The target is an acylphosphatase from the Parcubacteria group.

Target sequence: MIKRVTLKISGLVQGVGYRYLAQREAKKRGFVGYIKNLADGSVELVAEGEEKNLKDFIQWCYNGVGPAQVQKIEENWSEATGNFDDFVIR

Starting nanobody, numbered sequentially along the chain: ELQLVESGGGLVQAGGSLTVSCAASGSISSSGYLGWSRQAPGKERELVAEIIEGGIIDYADTVKGRFTISRDNAKNTLYLQMNSLKPEDTAMYYCAANFVDPDDGGVSLYWGQGTQVTVSG

Predicted structure:
Amino acid sequence: MIKRVTLKISGLVQGVGYRYLAQREAKKRGFVGYIKNLADGSVELVAEGEEKNLKDFIQWCYNGVGPAQVQKIEENWSEATGNFDDFVIR
Amino acid sequence: ELQLVESGGGLVQAGGSLTVSCAASGSISSSGYLGWSRQAPGKERELVAEIIEGGIIDYADTVKGRFTISRDNAKNTLYLQMNSLKPEDTAMYYCAANFVDPDDGGVSLYWGQGTQVTVSG
């Protein structure tokens, strides 16, 4: 089932290449959406794809960027919009 | 092992300009991530500016319009041009470079030891 997840990723996640590395991984896994830095030092990630694969990707987001120190990921699930055709850094 | 060395820090009056540099011991042309961060006394380290593969350049809101990040691949050097400096810009400035090993996908992040910028007045 194609779903949308919106993540707010908190911790030492800016200035360590998080967006760059997460974009590479999301594209590799076939997701569409975006990732951007938020003003409070966190990262927002929106991805659309198969729900099972998105759940696996969220687990990767905790530790998959070795230089980052993720403290918390807030998940918000919704229906996929189909409005993305790539995974981009904003 | 890549080494990054910052330089060009110093004391400058408010309203002034300064360029800090980050010299790499090897090529930065293949880096997918280059960035500047800073840490002021008693504060957490914060992002200042970054260059990301795909032509993306991003700045912290507090420095937009005043700072410019750039790179010179021929000199393996990352720059931060700082204009209209404020006392709040006083900090240790660190550069970072991130590489992905094409053979095994391993990620390396390198940090410099920092260069001090002090803005008086």

All structures and binding effects described here are computed predictions, and none comes from a laboratory measurement.

## Step 1: Positions 107 and 109

What happens when the nanobody's CDR3 loop takes two mutations, Val107 to Ile and Leu109 to Asp?

Result: The modelled interaction gets stronger, and this design becomes the template, the base for further mutations. Ile107 keeps valine's contact with target Leu21 while offering more nonpolar surface. Asp109 stays against target Pro67 but gives up Val16. Elsewhere, binder Tyr33 gains a hydrogen bond to the target's Val16 backbone, and binder Arg45 and Asn98 reach target Leu12 and Leu21, respectively. The benefit may lie in this wider settling, and neither mutation can claim it alone.

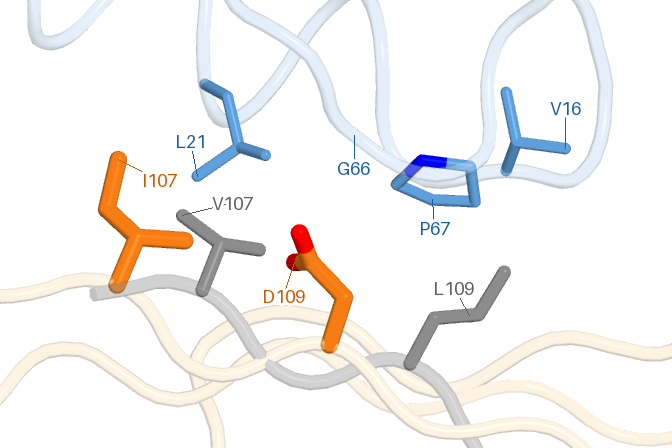
Val107 to Ile and Leu109 to Asp beside target Val16, Leu21 and Pro67, with old side chains gray, new ones orange and target residues blue. Throughout, dashed lines are the polar contacts of just the one model drawn; the description keeps to bonds found in a majority of the models.

## Step 2: Position 55

How does Gly55 to Ser, in CDR2, compare?

Result: It comes out behind in the prediction, so glycine stays. Neither residue makes lasting contact with the target, leaving the drop unexplained by contacts. Perhaps the loop needs a backbone shape that glycine adopts more easily.

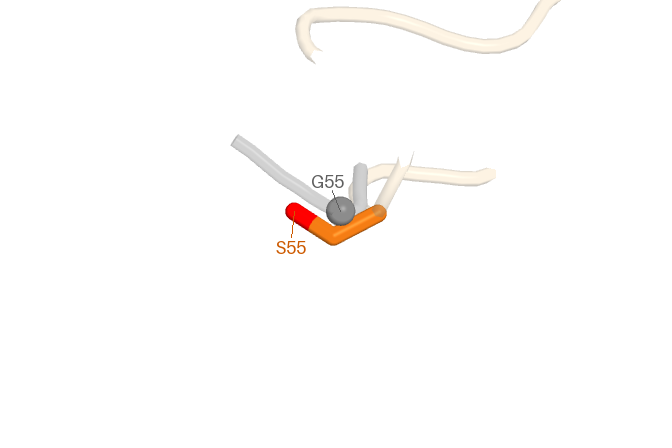
Gly55 to Ser, with no target residue near enough to draw.

## Step 3: Positions 98 and 100

What do Asn98 to Glu and Val100 to Glu do in CDR3?

Result: The design ranks far lower and is dropped. In the template, Asn98 lies against target Tyr20 and Leu21, and Val100 against Tyr20 and Arg24. The model cannot place the variant reliably. Burying two negative charges against this partly hydrophobic helix is probably costly, even with an arginine nearby.

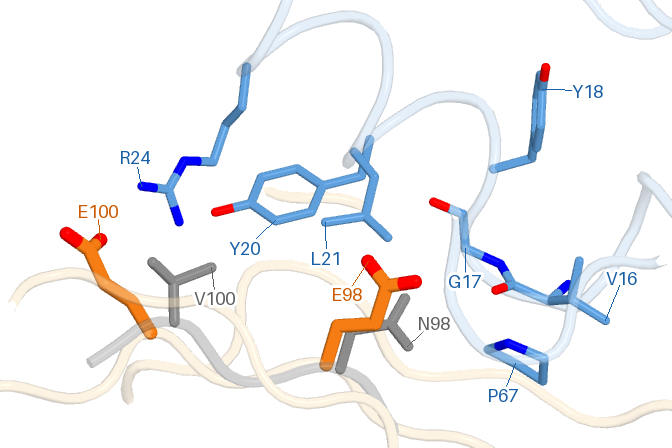
Asn98 to Glu and Val100 to Glu near target Tyr20, Leu21 and Arg24.

## Step 4: Positions 52 and 109

What about Ile52 to Leu in CDR2, with Asp109 to Arg in CDR3?

Result: By the model, binding is far less likely, and the template stands. Ile52 normally touches target Tyr20 and Ile89, while Asp109 meets Pro67. The variant has no dependable pose to inspect. Leucine's different branching could spoil the fit, as could arginine's length and reversed charge.

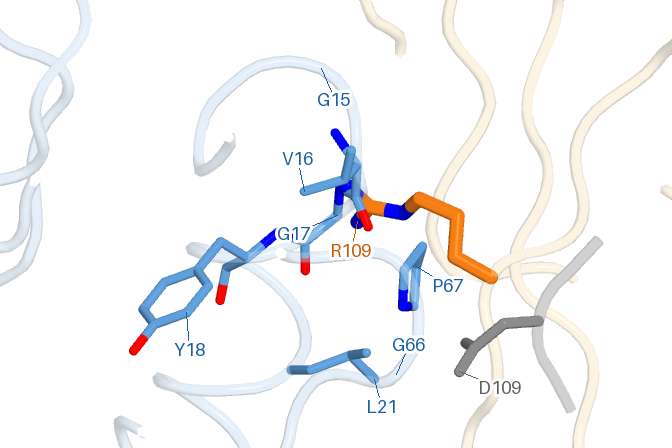
Asp109 to Arg, laid onto the template's pose, near target Val16, Leu21 and Pro67.

## Step 5: Positions 31 and 98

Where do Ser31 to Met in CDR1 and Asn98 to Ile in CDR3 lead?

Result: The pair comes out ahead in the prediction and joins the template. Position 31 has no stable target contact before or after. Ile98 rests on target Leu21, whereas asparagine also touched Tyr20. Binder Tyr33 loses its packing with target Gly15 and its hydrogen bond to Val16, and binder Arg45 leaves Leu12. These losses do not explain the gain. A hydrophobic partner may suit Leu21 better, though Met31 could also contribute.

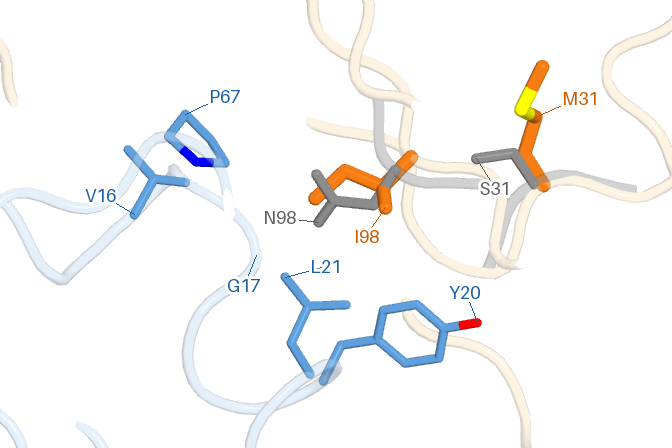
Ser31 to Met and Asn98 to Ile, shown with target Tyr20, Leu21 and Pro67.

## Step 6: Positions 33 and 52

What follows from Tyr33 to Asn in CDR1 and Ile52 to Val in CDR2?

Result: The modelled interaction weakens, so neither is kept. Tyr33 hydrogen bonds to the target's Gly15 backbone and lies across Val16, Gly17 and Tyr20. Of these, Asn33 reaches only Gly17, while Val52 retains both of isoleucine's partners. Binder Trp111 also loses target Pro67, and new contacts from binder Glu50 and Ile98 apparently do not compensate. The missing ring is a plausible cause, though it is not tested alone.

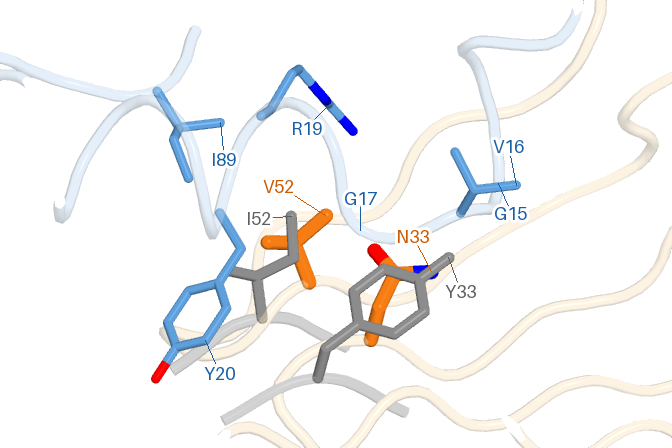
Tyr33 to Asn and Ile52 to Val near target Gly15, Gly17, Tyr20 and Ile89.

## Step 7: Positions 33 and 52 again

And if the same positions change from Tyr33 to Phe and Ile52 to Asp?

Result: This version falls far behind in the prediction and is set aside. No trustworthy pose emerges. Phenylalanine keeps the ring but lacks the hydroxyl for bonding to the target backbone, and aspartate brings charge to a spot between target Tyr20 and Ile89. Either could be damaging.

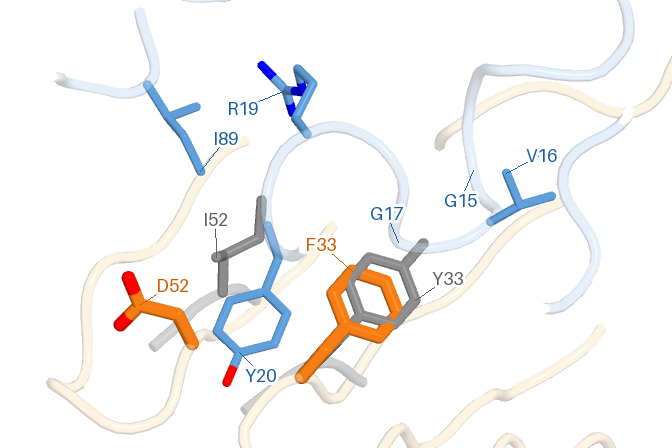
Tyr33 to Phe and Ile52 to Asp near target Gly15, Tyr20 and Ile89.

## Step 8: Positions 50 and 109

How does the template respond to Glu50 to Tyr in CDR2 and Asp109 to Leu in CDR3?

Result: The variant ranks much lower and is discarded. Its placement is uncertain, but tyrosine cannot replace the salt bridge between binder Glu50 and target Arg19. Leu109 already sat against target Pro67 in the starting design, so suspicion falls more on position 50, without proof.

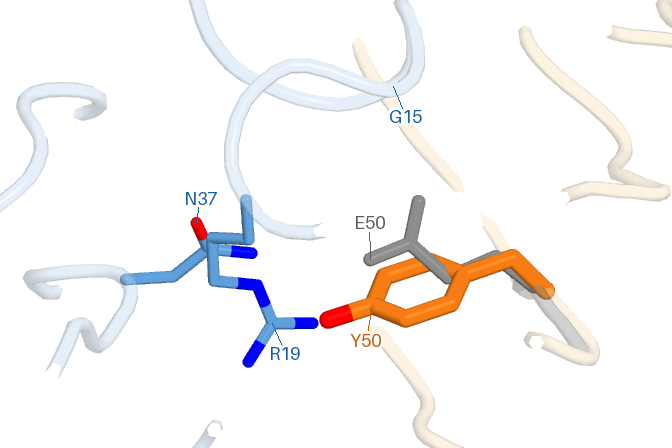
Glu50 to Tyr, laid onto the template's pose, with target Gly15, Arg19 and Asn37.

## Step 9: Positions 33 and 53

What comes of Tyr33 to Gln in CDR1 alongside Glu53 to Gln in CDR2?

Result: The modelled interaction gets much weaker, leaving the template unchanged. Gln33 hydrogen bonds to the target backbone at Gly15 and Gly17, and Gln53 adds a hydrogen bond to target Tyr20, which glutamate only leaned on. Yet Tyr33's ring packing disappears, binder Trp111 leaves target Val16 and Pro67, and binder Ile98 trades Leu21 for Val16. Extra hydrogen bonds seem a poor exchange for that nonpolar fit.

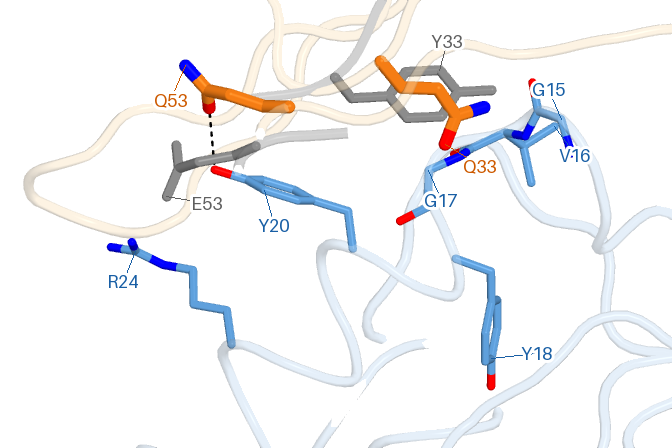
Tyr33 to Gln and Glu53 to Gln near target Gly15, Gly17, Tyr20 and Arg24.

## Step 10: Position 99

What is the effect of Phe99 to Ser in CDR3?

Result: The design is more likely to bind, by the model, and becomes the template. Phe99 has no consistent target contact, and Ser99 only grazes target Tyr20. Over in CDR2, however, binder Glu53 gains a salt bridge to target Arg24. The effect therefore looks indirect: removing a bulky ring may let the loops settle differently against the helix.

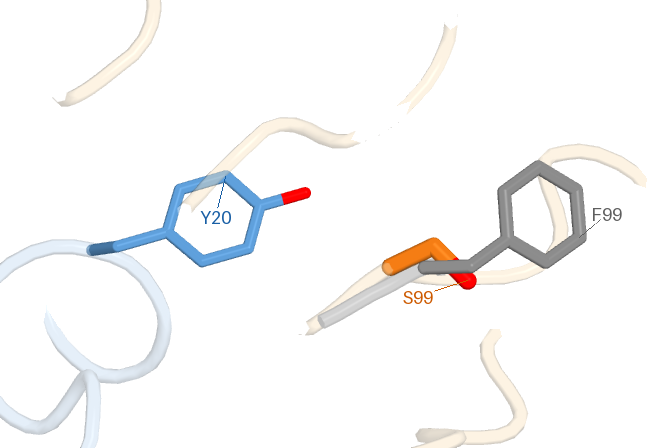
Phe99 to Ser beside target Tyr20.

## Step 11: Positions 32 and 100

How do Gly32 to Leu in CDR1 and Val100 to Ala in CDR3 fare?

Result: They come out far behind in the prediction and are not kept. The model finds no convincing arrangement. Gly32 already brushes target Tyr20, so leucine may crowd it, while alanine offers less surface than Val100 presents to target Tyr20 and Arg24.

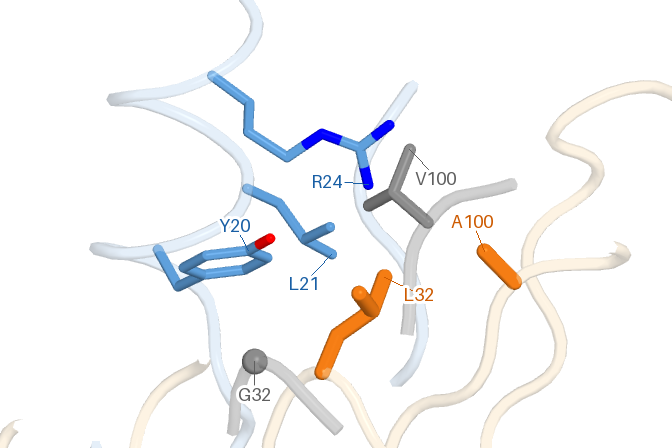
Gly32 to Leu and Val100 to Ala near target Tyr20, Leu21 and Arg24.

## Step 12: Positions 53 and 109

What changes with Glu53 to Asp in CDR2 and Asp109 to Asn in CDR3?

Result: The design ranks lower, so the template holds. Asp53 still touches target Tyr20 but loses the salt bridge to Arg24, presumably because it is one carbon shorter. Asn109 keeps the contact with target Pro67, and binder Tyr33 picks up Val16. The lost bridge is the most visible explanation, although removing the charge at 109 may matter too.

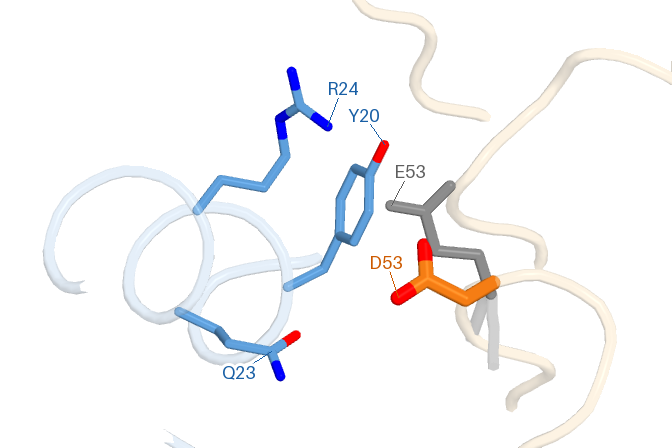
Glu53 to Asp with target Tyr20, Gln23 and Arg24.

## Step 13: Positions 33 and 98

What does the model make of Tyr33 to Lys in CDR1 and Ile98 to Leu in CDR3?

Result: It rates binding far less likely, and both are dropped. In the template, Tyr33 spans target Gly15, Gly17 and Tyr20, and Ile98 now nestles among Tyr20, Leu21 and Pro67. The variant cannot be positioned with confidence. A flexible, charged lysine probably substitutes poorly for a flat ring, and leucine's shape may fit less well.

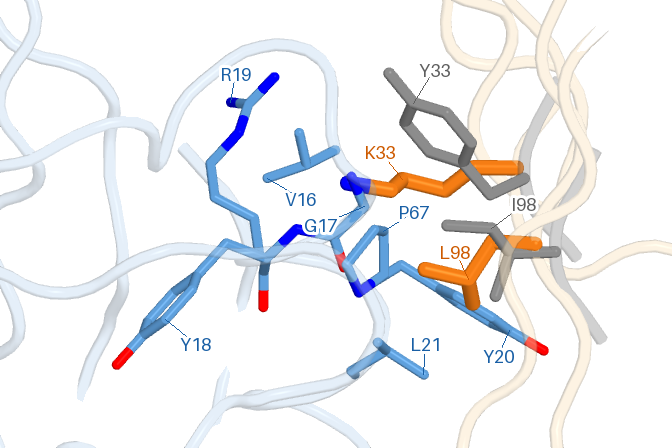
Tyr33 to Lys and Ile98 to Leu, laid onto the template's pose, near target Gly17, Tyr20, Leu21 and Pro67.

## Step 14: Positions 32 and 56

Where does Gly32 to Tyr in CDR1, paired with Ile56 to Pro in CDR2, rank?

Result: It ranks far below the template, which stays. With no reliable pose, the cause is uncertain. As in step 11, a large residue at 32 may collide with target Tyr20. Proline could also distort CDR2 where Ile56 meets target Ile89.

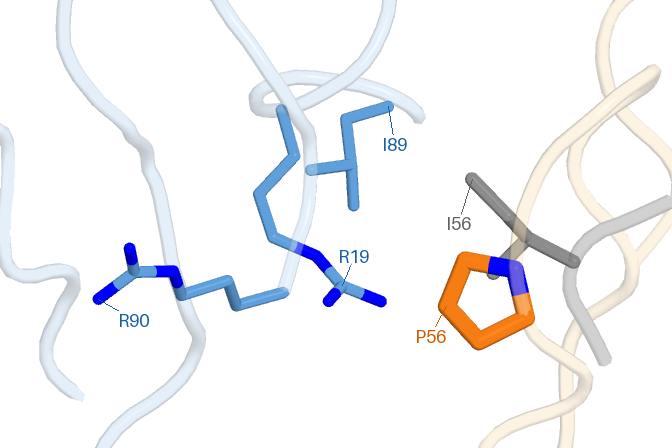
Ile56 to Pro near target Arg19, Ile89 and Arg90.

## Step 15: Positions 56 and 100

What happens with Ile56 to Met in CDR2 and Val100 to Asn in CDR3?

Result: The modelled interaction becomes far weaker, and neither carries forward. Met56 preserves the contact with target Ile89, but Asn100 only skims Tyr20 and Arg24, where valine sat against both. Binder Glu53 loses its salt bridge, and binder Ile98 and Ile107 lose target Pro67 and Leu21, respectively. New hydrogen bonds from binder Glu53 and Ser99 do not appear to offset this. The pattern suggests position 100 needs nonpolar bulk, though Met56 may share the blame.

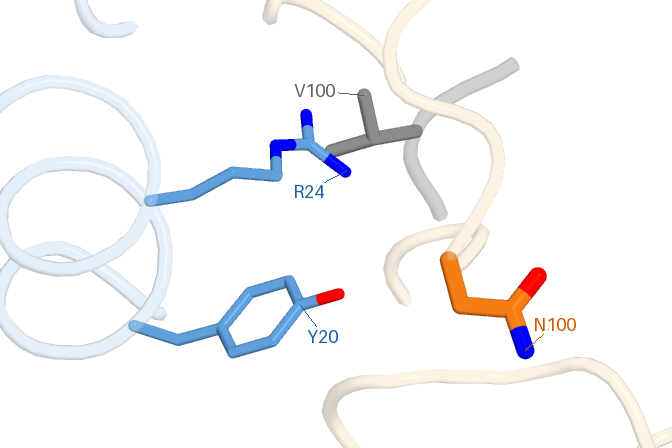
Val100 to Asn, with the old binder laid onto the new pose, beside target Tyr20 and Arg24.

## Step 16: Positions 58 and 107

How do Asp58 to Glu in CDR2 and Ile107 to Tyr in CDR3 compare?

Result: The pair comes out behind in the prediction and is not adopted. Glu58 maintains the salt bridge to target Arg19, while Tyr107 keeps target Leu21 and adds a hydrogen bond to the Gly66 backbone. The cost may arise elsewhere: binder Glu53 loses its bridge to target Arg24, and binder Ile98 exchanges Pro67 for Gly17.

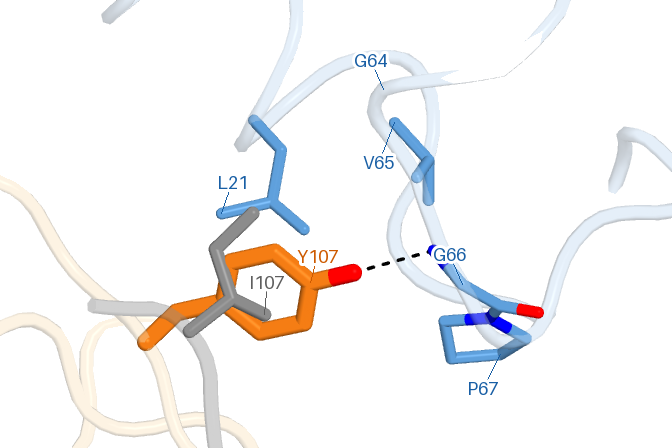
Ile107 to Tyr near target Leu21, Gly66 and Pro67.

## What this target wants

The best design is the template from step 10, which ranks far above the start and has a confidently predicted interface. It carries Ser31 to Met, Asn98 to Ile, Phe99 to Ser, Val107 to Ile and Leu109 to Asp.

Final sequence: ELQLVESGGGLVQAGGSLTVSCAASGSISSMGYLGWSRQAPGKERELVAEIIEGGIIDYADTVKGRFTISRDNAKNTLYLQMNSLKPEDTAMYYCAAISVDPDDGGISDYWGQGTQVTVSG

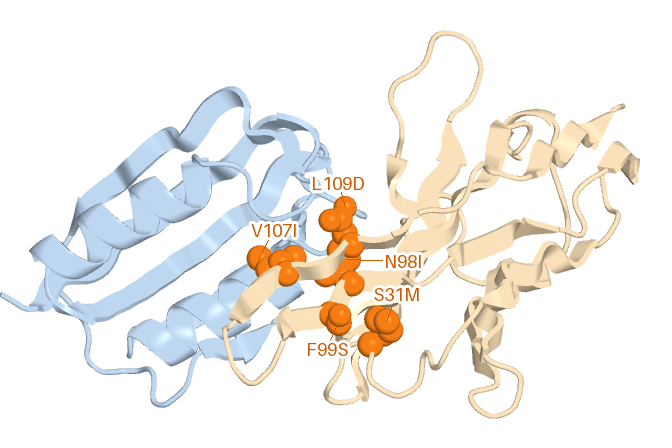
The final complex, with the target pale blue, the binder pale orange and side chains that differ from the start as orange spheres.

The predictions favor nonpolar cover for the target's Tyr20 and Leu21, supplied by binder Ile52, Ile98, Val100 and Ile107, with Ile52 and Ile56 covering target Ile89. At binder position 33 they favor tyrosine, which combines ring packing with a hydrogen bond to the target backbone. Framework Leu47 and Trp111, along with Asp109, rest on the target's loops.

They also favor acidic partners for the target's arginines: Glu50 and Asp58 for Arg19, and Glu53, with its longer reach, for Arg24. Small residues appear to suit binder positions 32, 55 and 99.

Since most mutations come in pairs, the cautions are inferences: avoid charge in the hydrophobic patch, bulk at position 32, and new hydrogen bonds that come at the expense of packing or a salt bridge.